Changes to a minibinder against Zoopagomycota eIF4E

Target, translation initiation factor eIF4E: MCPISTQAIKSQPHPSQIADSSFSVKSSIPQGTSKGSPVKSGPEMITVFTDPINFNVKHPLNNSWTLWYDSRGKKTNQSSWSQCLREVVSFNTVEDFWGAYNNLTRVSNLAPGSNYHLFKENIKPMWEDAANSEGGKWVIQFSRKAGEEINHLWLHSILCCIGETFLYEDQISGVVVSVRKGFYRLALWTRTSDDRQICEAICSHLKVSLNLSSQQQLEFQTHADATHGGLFNKGRYVV

Starting binder: NELKEFIEELAESDKPKVRKRGKQKKEALKKGEMKESEVLMAMARDEDLYDEVYGTELYDKLEDLLKKFFDKNFN

Folding the sequences together gives this model.
């Protein structure tokens, strides 16, 4: 069951409201001249030293991203998972990301059964999406004894995605964090599953970015194999 | 043994996906093809199993088994 509307995410506003949080247009900075001045769009980075009138211009991300939430509590009421899954916010600037993130419930405070999904815009966080259907996911579990460390792991995973730091950044679909009674799960979703070199390179970058030990192993599951059951889904690759 | 009792309950489920998973894991343990720890990790990765048992006593038992496993074997 997906009681997202009853499992109060304190920051479950409509996506457009979050975009206005800490980076509203018309900054009150002393330059007070952002009115009417063209906000520079596109990939160009503007600093106070190069354009003091426009230094309030938001810094675009390479892609637009959508954060989704669902929570499947202990009780069911016949709703499908898709009815429990909610878009929380979409963003395409650094400032809008932080505005959204700073208002989200921390992963360590979510109830068991809860998940956050961060996916590129136009990719739904389900394997049936065309972008995901031939892909898979790198999966790692952490004991609940990790406590608040999961919040840092989640944030760094998000930053790797939105910052496009992976060598094969075009192969990243999204990242999911899941809260369970006895563990947390972090999963990085990829568009491809058949190219071992690409999948392993992505995982190696993730391990470095999260400061995981070289002895910590993640397992790659293709989405197709995952639907066939646990015994035959022991993991296509291990890094 | 608590894990083996849980696997028997899965194997006797009237939901085909749950029953298949239970029978497969029961057979793998009997033949020595998987250790108990490997079965537990496979279940932790199996989101479809979670979905199929959601809202039932099997979900609670799965959660408790995995909590004991992670508390004991991971930091």
């Amino acid at each position: 069951m997906c009681p997202i509307s009853t499992q109060a995410i304190k920051s479950q506003p409509h996506p457009s409201q979050i975009a206005d949080s800490s980076f509203s247009v018309k900054s009150s900075i002393p330059q007070g001249t952002s009115k009417g001045s063209p906000v520079k769009s596109g990939p160009e980075m503007i600093t106070v030293f190069t354009d003091p009138i426009n230094f309030n211009v938001k810094h675009p991300l390479n892609n637009s991203w959508t954060l989704w939430y669902d929570s499947r509590g202990k009780k069911t009421n016949q709703s499908s998972w898709s009815q429990c899954l909610r878009e929380v916010v979409s963003f395409n600037t650094v400032e809008d990301f932080w505005g959204a993130y700073n208002n989200l419930t921390r992963v360590s405070n979510l109830a068991p059964g809860s998940n956050y999904h961060l996916f590129k815009e136009n990719i739904k966080p389900m394997w049936e999406d065309a972008a995901n259907s031939e892909g898979g996911k790198w999966v790692i579990q952490f004991s609940r004894k990790a406590g608040e460390e999961i919040n840092h792991l989640w944030l760094h995973s998000i930053l790797c995605c939105i910052g496009e730091t992976f060598l094969y950044e075009d192969q990243i679909s999204g990242v999911v964090v899941s809260v369970r009674k006895g563990f947390y799960r972090l999963a990085l979703w990829t568009r491809t599953s058949d190219d071992r070199q690409i999948c392993e390179a992505i995982c190696s970058h993730l391990k470095v970015s999260l400061n995981l030990s070289s002895q910590q192993q993640l397992e790659f599951q293709t989405h197709a194999d995952a639907t066939h059951g646990g015994l035959f889904n022991k993991g296509r690759y291990v890094v | 043994n608590e894990l083996k009792e849980f696997i028997e309950e899965l194997a006797e489920s009237d939901k085909p996906k749950v029953r298949k998973r239970g029978k497969q894991k029961k057979e793998a343990l009997k033949k020595g093809e998987m250790k108990e720890s490997e079965v537990l990790m496979a279940m932790a990765r199996d989101e479809d199993l979670y979905d199929e048992v959601y809202g039932t006593e099997l979900y609670d038992k799965l959660e408790d088994l995995l909590k004991k496993f992670f508390d004991k074997n991971f930091n």

The site centers on target strands carrying Gln141, Arg180, Phe183 and Arg185, flanked by Arg72, Lys181 and the stretch from Gly229 to Lys234. All structures here are computed, and every reported rise, fall or tie is a computational estimate rather than a measurement. Changes are always to the binder and are made on the working design, the best so far.

The first variant changes Gln24 to Lys, Glu38 to Met, Glu47 to Ile and Phe74 to Leu. Binding-wise, it is predicted to be severely impaired. No reliable complex emerges. Gln24 normally rests on target Leu231, and Glu47, in helix 4, forms salt bridges with target Arg180 and Arg185. Isoleucine offers those charges no polar partner, a plausible cause.

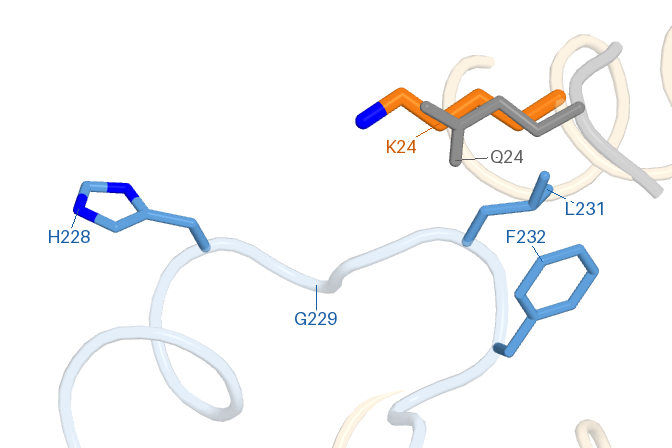
Gln24 to Lys near target Gly229 and Leu231, with the old side chain gray, the new one orange and target residues blue. Each close-up shows one of several predicted models, with close polar atoms joined by dashes; the description keeps to bonds found in a majority of the models.

Next come Ala44 to Tyr, Glu47 to Asp, Gly55 to Glu and Asp60 to Glu. In short, the prediction is much worse. The binder finds no dependable placement. Ala44, in helix 3, lies against target Phe183 with its backbone hydrogen-bonded to Arg185, so a ring may not fit. Aspartate keeps the charge at 47 but shortens its reach.

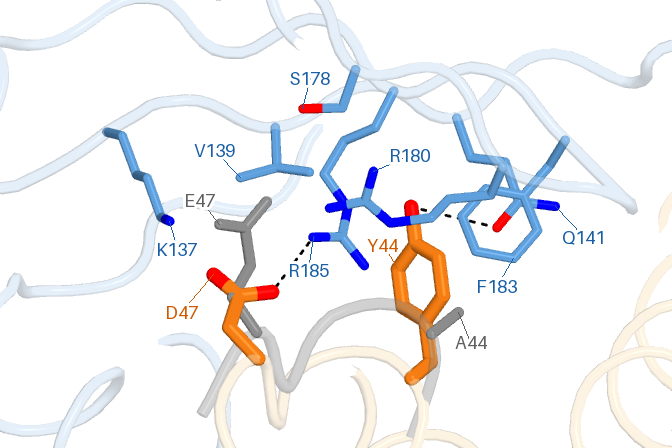
Ala44 to Tyr and Glu47 to Asp, with target Arg180, Phe183 and Arg185.

The variant with Met34 to Asn, Tyr50 to Phe, Tyr54 to Ile and Asn75 to Ser gives a predicted affinity loss. Phe50 still meets target Arg180 and Phe183, but in the binder's loops Asn34 lets go of target Leu231, and Ile54 keeps target Arg72 and Gly73 while losing Lys74. Reduced packing by these smaller side chains may be the cost.

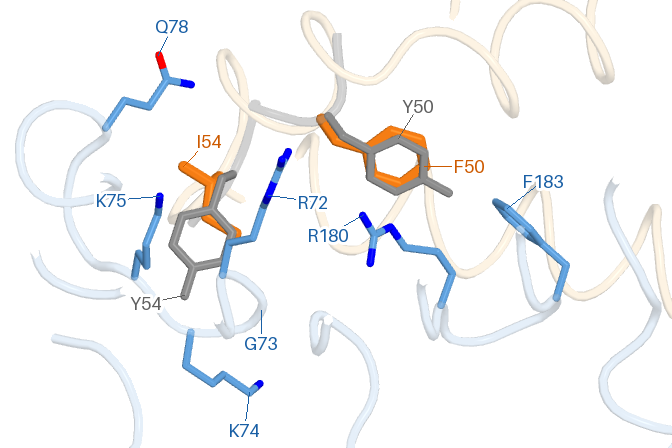
Tyr54 to Ile and Tyr50 to Phe, with target Arg72, Lys74, Arg180 and Phe183.

If Glu63 is changed to Asp and Asn75 to Tyr, predicted binding goes down. Asp63, in helix 5, keeps the hydrogen bond to the backbone of target Lys181, and position 75 only grazes the target either way. The contacts leave this drop unexplained.

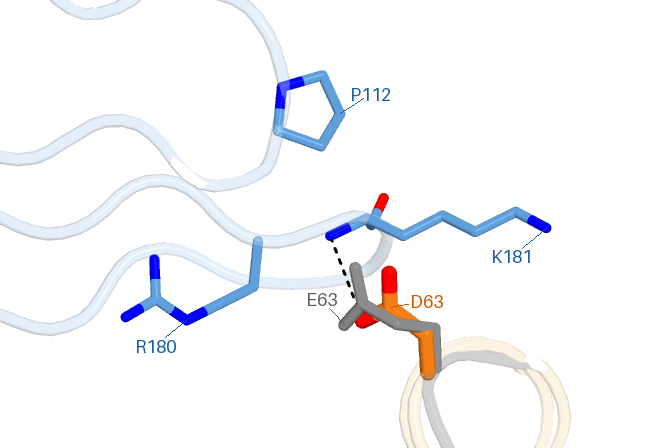
Glu63 to Asp beside target Arg180 and Lys181.

Another variant makes Gln24 to Gly, Asp48 to Glu, Tyr50 to Ala and Glu63 to Trp. Its modelled binding is badly impaired. The complex becomes uncertain. Alanine removes the ring covering target Arg180 and Phe183, tryptophan puts bulk where an acid met target Lys181, and glycine may loosen helix 2.

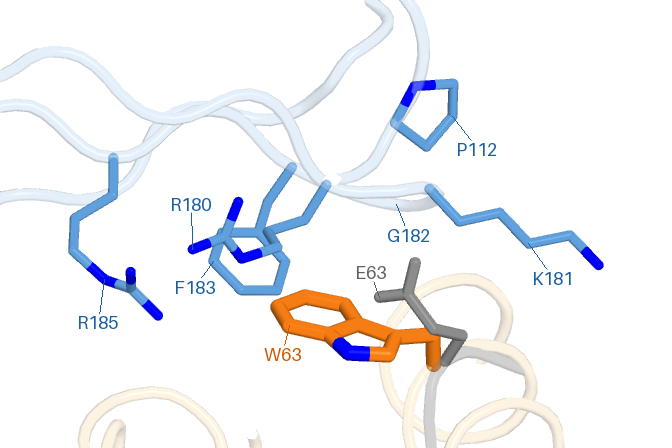
Glu63 to Trp, overlaid on the earlier pose, near target Arg180 and Lys181.

For Leu66 to Ala with Phe70 to Val, the computed verdict is far worse. No convincing binding arrangement remains. Both original helix 5 residues press on target Phe183, and Phe70 also reaches target Gln141. Shrinking both probably strips the hydrophobic cover from that ring.

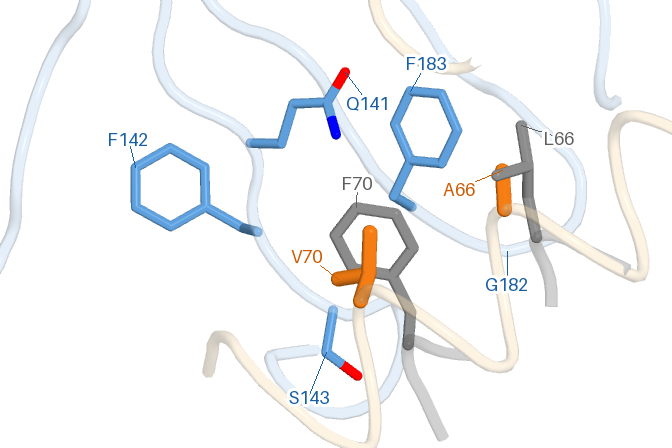
Phe70 to Val and Leu66 to Ala, with target Gln141 and Phe183.

Combining Lys25 to Asn, Arg45 to Trp, Glu47 to Tyr and Phe74 to Gln brings a large predicted affinity loss. The binder's position cannot be trusted. Arg45 had a salt bridge with target Glu219, and Glu47 faced the target arginines. Two large rings may crowd this polar surface.

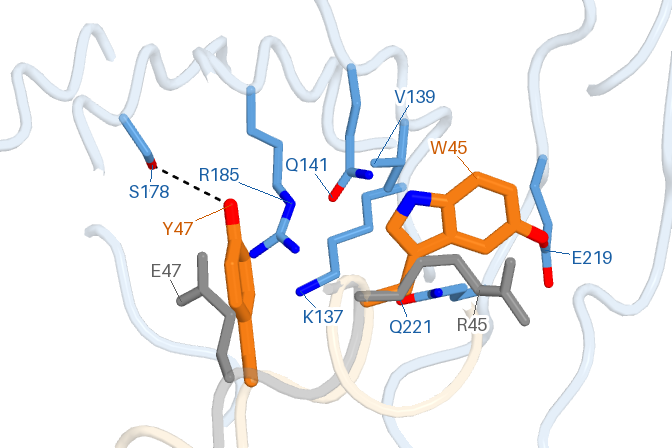
Arg45 to Trp and Glu47 to Tyr, with target Arg185, Glu219 and Gln221.

With Met34 to Gln, Met41 to Ile, Ala42 to Val and Ala44 to Leu, expected binding goes down sharply. No clear complex is found. Leucine, like tyrosine earlier, enlarges position 44 against target Phe183, again suggesting little room. The β-branched isoleucine and valine may also weaken helix 3.

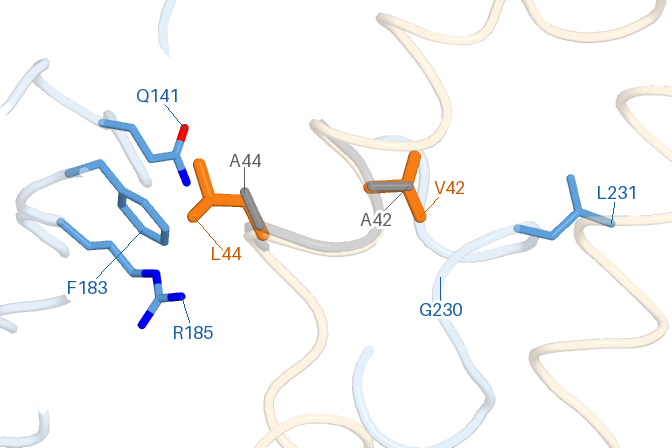
Ala44 to Leu and Ala42 to Val, overlaid on the earlier pose, near target Phe183 and Arg185.

The following variant changes Lys25 to His and Arg45 to Ala. Binding-wise, it is predicted to be improved. Lys25, in helix 2, only brushed target Gly230 and Leu231, whereas His25 lies against target Asn233 and hydrogen-bonds to it. Ala45 gives up the salt bridge to target Glu219 and sits lightly near Val139, while binder Arg21 and Met34 lose their packing. The new hydrogen bond, less bulk at 45, or both may outweigh those losses. This becomes the working design.

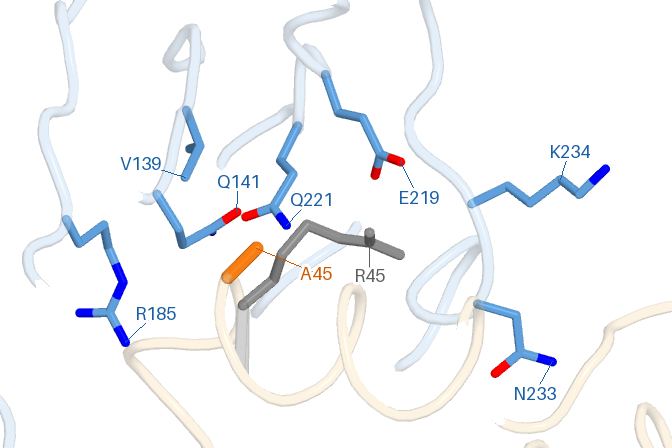
Arg45 to Ala, with target Val139, Glu219 and Gln221.

Then come Gln24 to Asn, Leu40 to Arg, Glu47 to Gln and Phe70 to Trp. In a word, the prediction is better. Position 24 moves its hydrogen bond from the backbone of target Gly230 to that of His228, and binder Arg21 gains one to target Thr227. Glu47, by now paired with target Lys137, gives way to an amide that hydrogen-bonds to target Arg180 and Arg185. The larger ring of Trp70 adds target Gly182 to Gln141 and Phe183, while Arg40 makes no lasting contact. No change can be credited alone, and all four enter the working design.

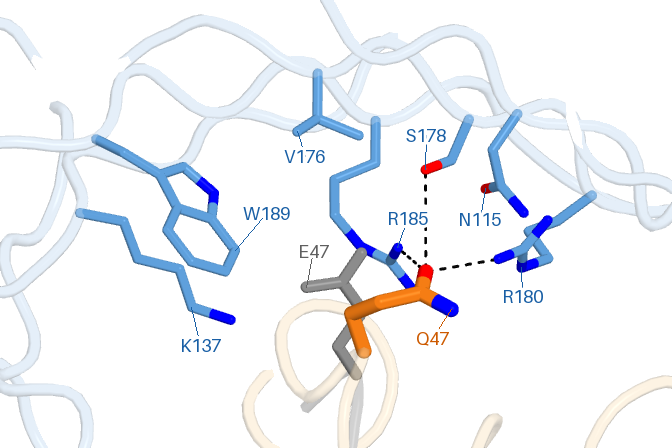
Glu47 to Gln among target Lys137, Arg180 and Arg185.

The variant with Ala45 to Pro and Tyr59 to Phe gives a steep predicted affinity loss. Pro45 still touches target Val139, and Phe59 keeps target Arg72 and adds Gly113. However, binder Ala28 and Ala42 leave target Gly230 and Asn233. Proline lacks the backbone NH a helix uses, so it may distort helix 3.

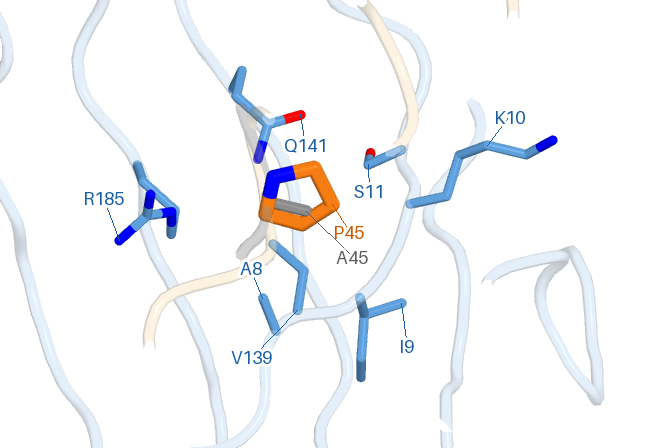
Ala45 to Pro near target Val139, Gln141 and Arg185.

If the changes are Lys20 to Ala, Arg40 to Leu, Gln47 to Glu and Lys67 to Ala, predicted binding stays about where it is. Glu47 trades hydrogen bonds for salt bridges with target Lys137 and Arg185, and binder Asp48 also pairs with Lys137. The alanines reduce packing on target His228 and Gly182, and binder Arg21 and Asn24 lose their hydrogen bonds to target Thr227 and His228. Gains and losses may cancel, and the working design is kept.

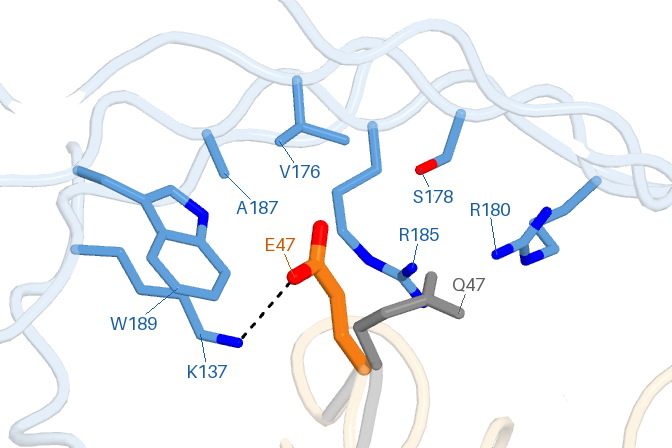
Gln47 to Glu among target Lys137, Arg180 and Arg185.

Another variant makes Tyr50 to Phe, Glu63 to Asp, Trp70 to Phe and Asn75 to Ser. Its computed binding is impaired. Phe50 adds target Phe183, but Asp63 no longer reaches target Arg180 and Phe70 misses Gly182. Ser75 loses the hydrogen bonds that Asn75 now makes to target Ser143 and the backbone of Arg144 and Gly182. The shorter side chains probably fit this edge less closely.

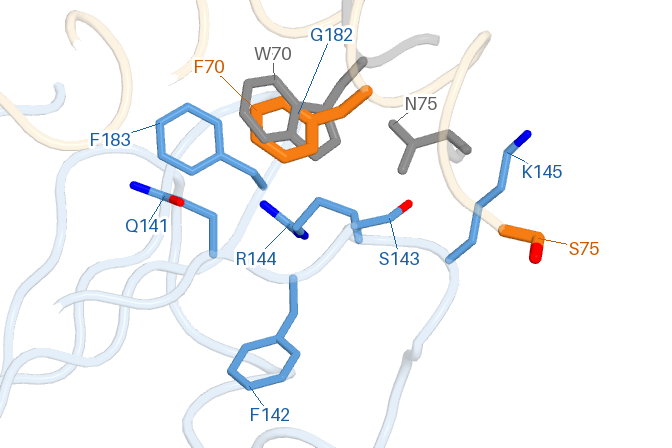
Trp70 to Phe and Asn75 to Ser, with target Ser143, Arg144, Gly182 and Phe183.

Met41 to Tyr with Glu63 to Tyr is, by prediction, much worse. The binder has no well-defined placement. Met41 only skims target Gln141, while Glu63 fits against target Arg180 and Lys181. As with tryptophan, a ring seems a poor substitute for an acid beside these basic residues, though Tyr41 could also interfere.

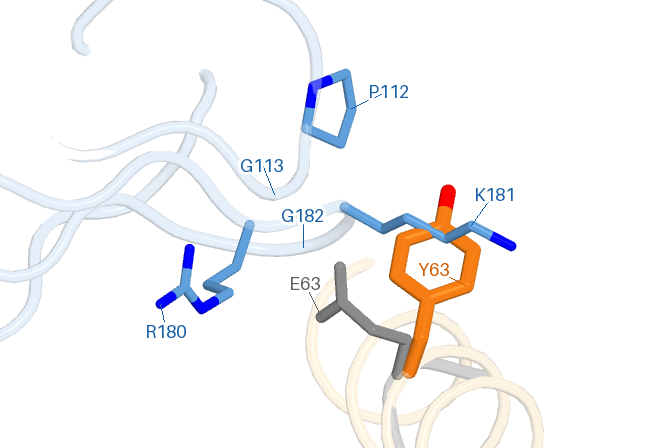
Glu63 to Tyr, overlaid on the earlier pose, beside target Arg180 and Lys181.

The variant with Lys15 to Ile, Glu38 to Arg, Tyr59 to Arg and Lys67 to Asn gives a large predicted affinity loss. No credible complex results. Glu38 had a salt bridge with target Lys234, and Tyr59 lay against target Arg72. Both new arginines would face positive charges, so repulsion is a likely reason.

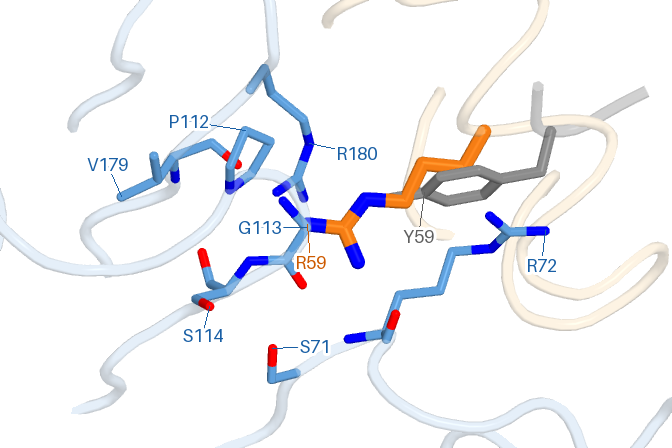
Tyr59 to Arg, overlaid on the earlier pose, near target Arg72 and Arg180.

The best design overall carries Gln24 to Asn, Lys25 to His, Leu40 to Arg, Arg45 to Ala, Glu47 to Gln and Phe70 to Trp. Its interface is modelled with confidence, and it is predicted to bind far better than the start.

Final binder: NELKEFIEELAESDKPKVRKRGKNHKEALKKGEMKESEVRMAMAADQDLYDEVYGTELYDKLEDLLKKFWDKNFN

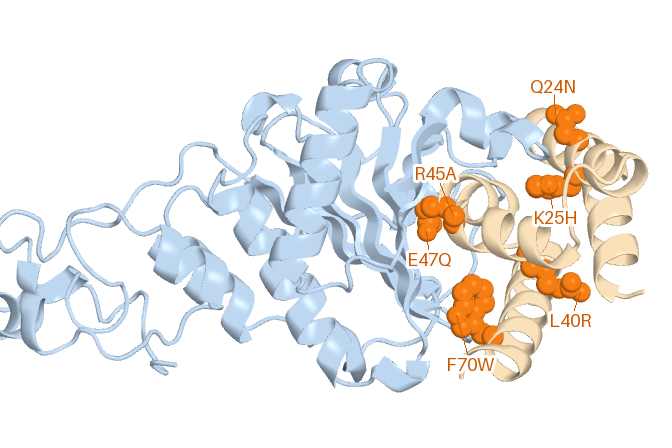
The final complex, with the target pale blue, the binder pale orange and side chains that differ from the start as orange spheres.

Every variant combines changes, so preferences at single positions are inferred. The predictions favor hydrophobic cover for target Phe183 from Leu66 and a large aromatic at 70, with small alanines at 44 and 45 against the strands. The target's basic residues suit glutamine or glutamate at 47, glutamates at 38 and 63, and tyrosines at 50, 54 and 59. At the edges, the predictions favor hydrogen-bonding side chains, with Asn24 and His25 along target His228 to Asn233 and Asn75 by target Ser143. They argue against bulky residues at 44, rings at 47 or 63, proline in helix 3, shrinking 66 and 70 together, and positive charges facing target Arg72 or Lys234.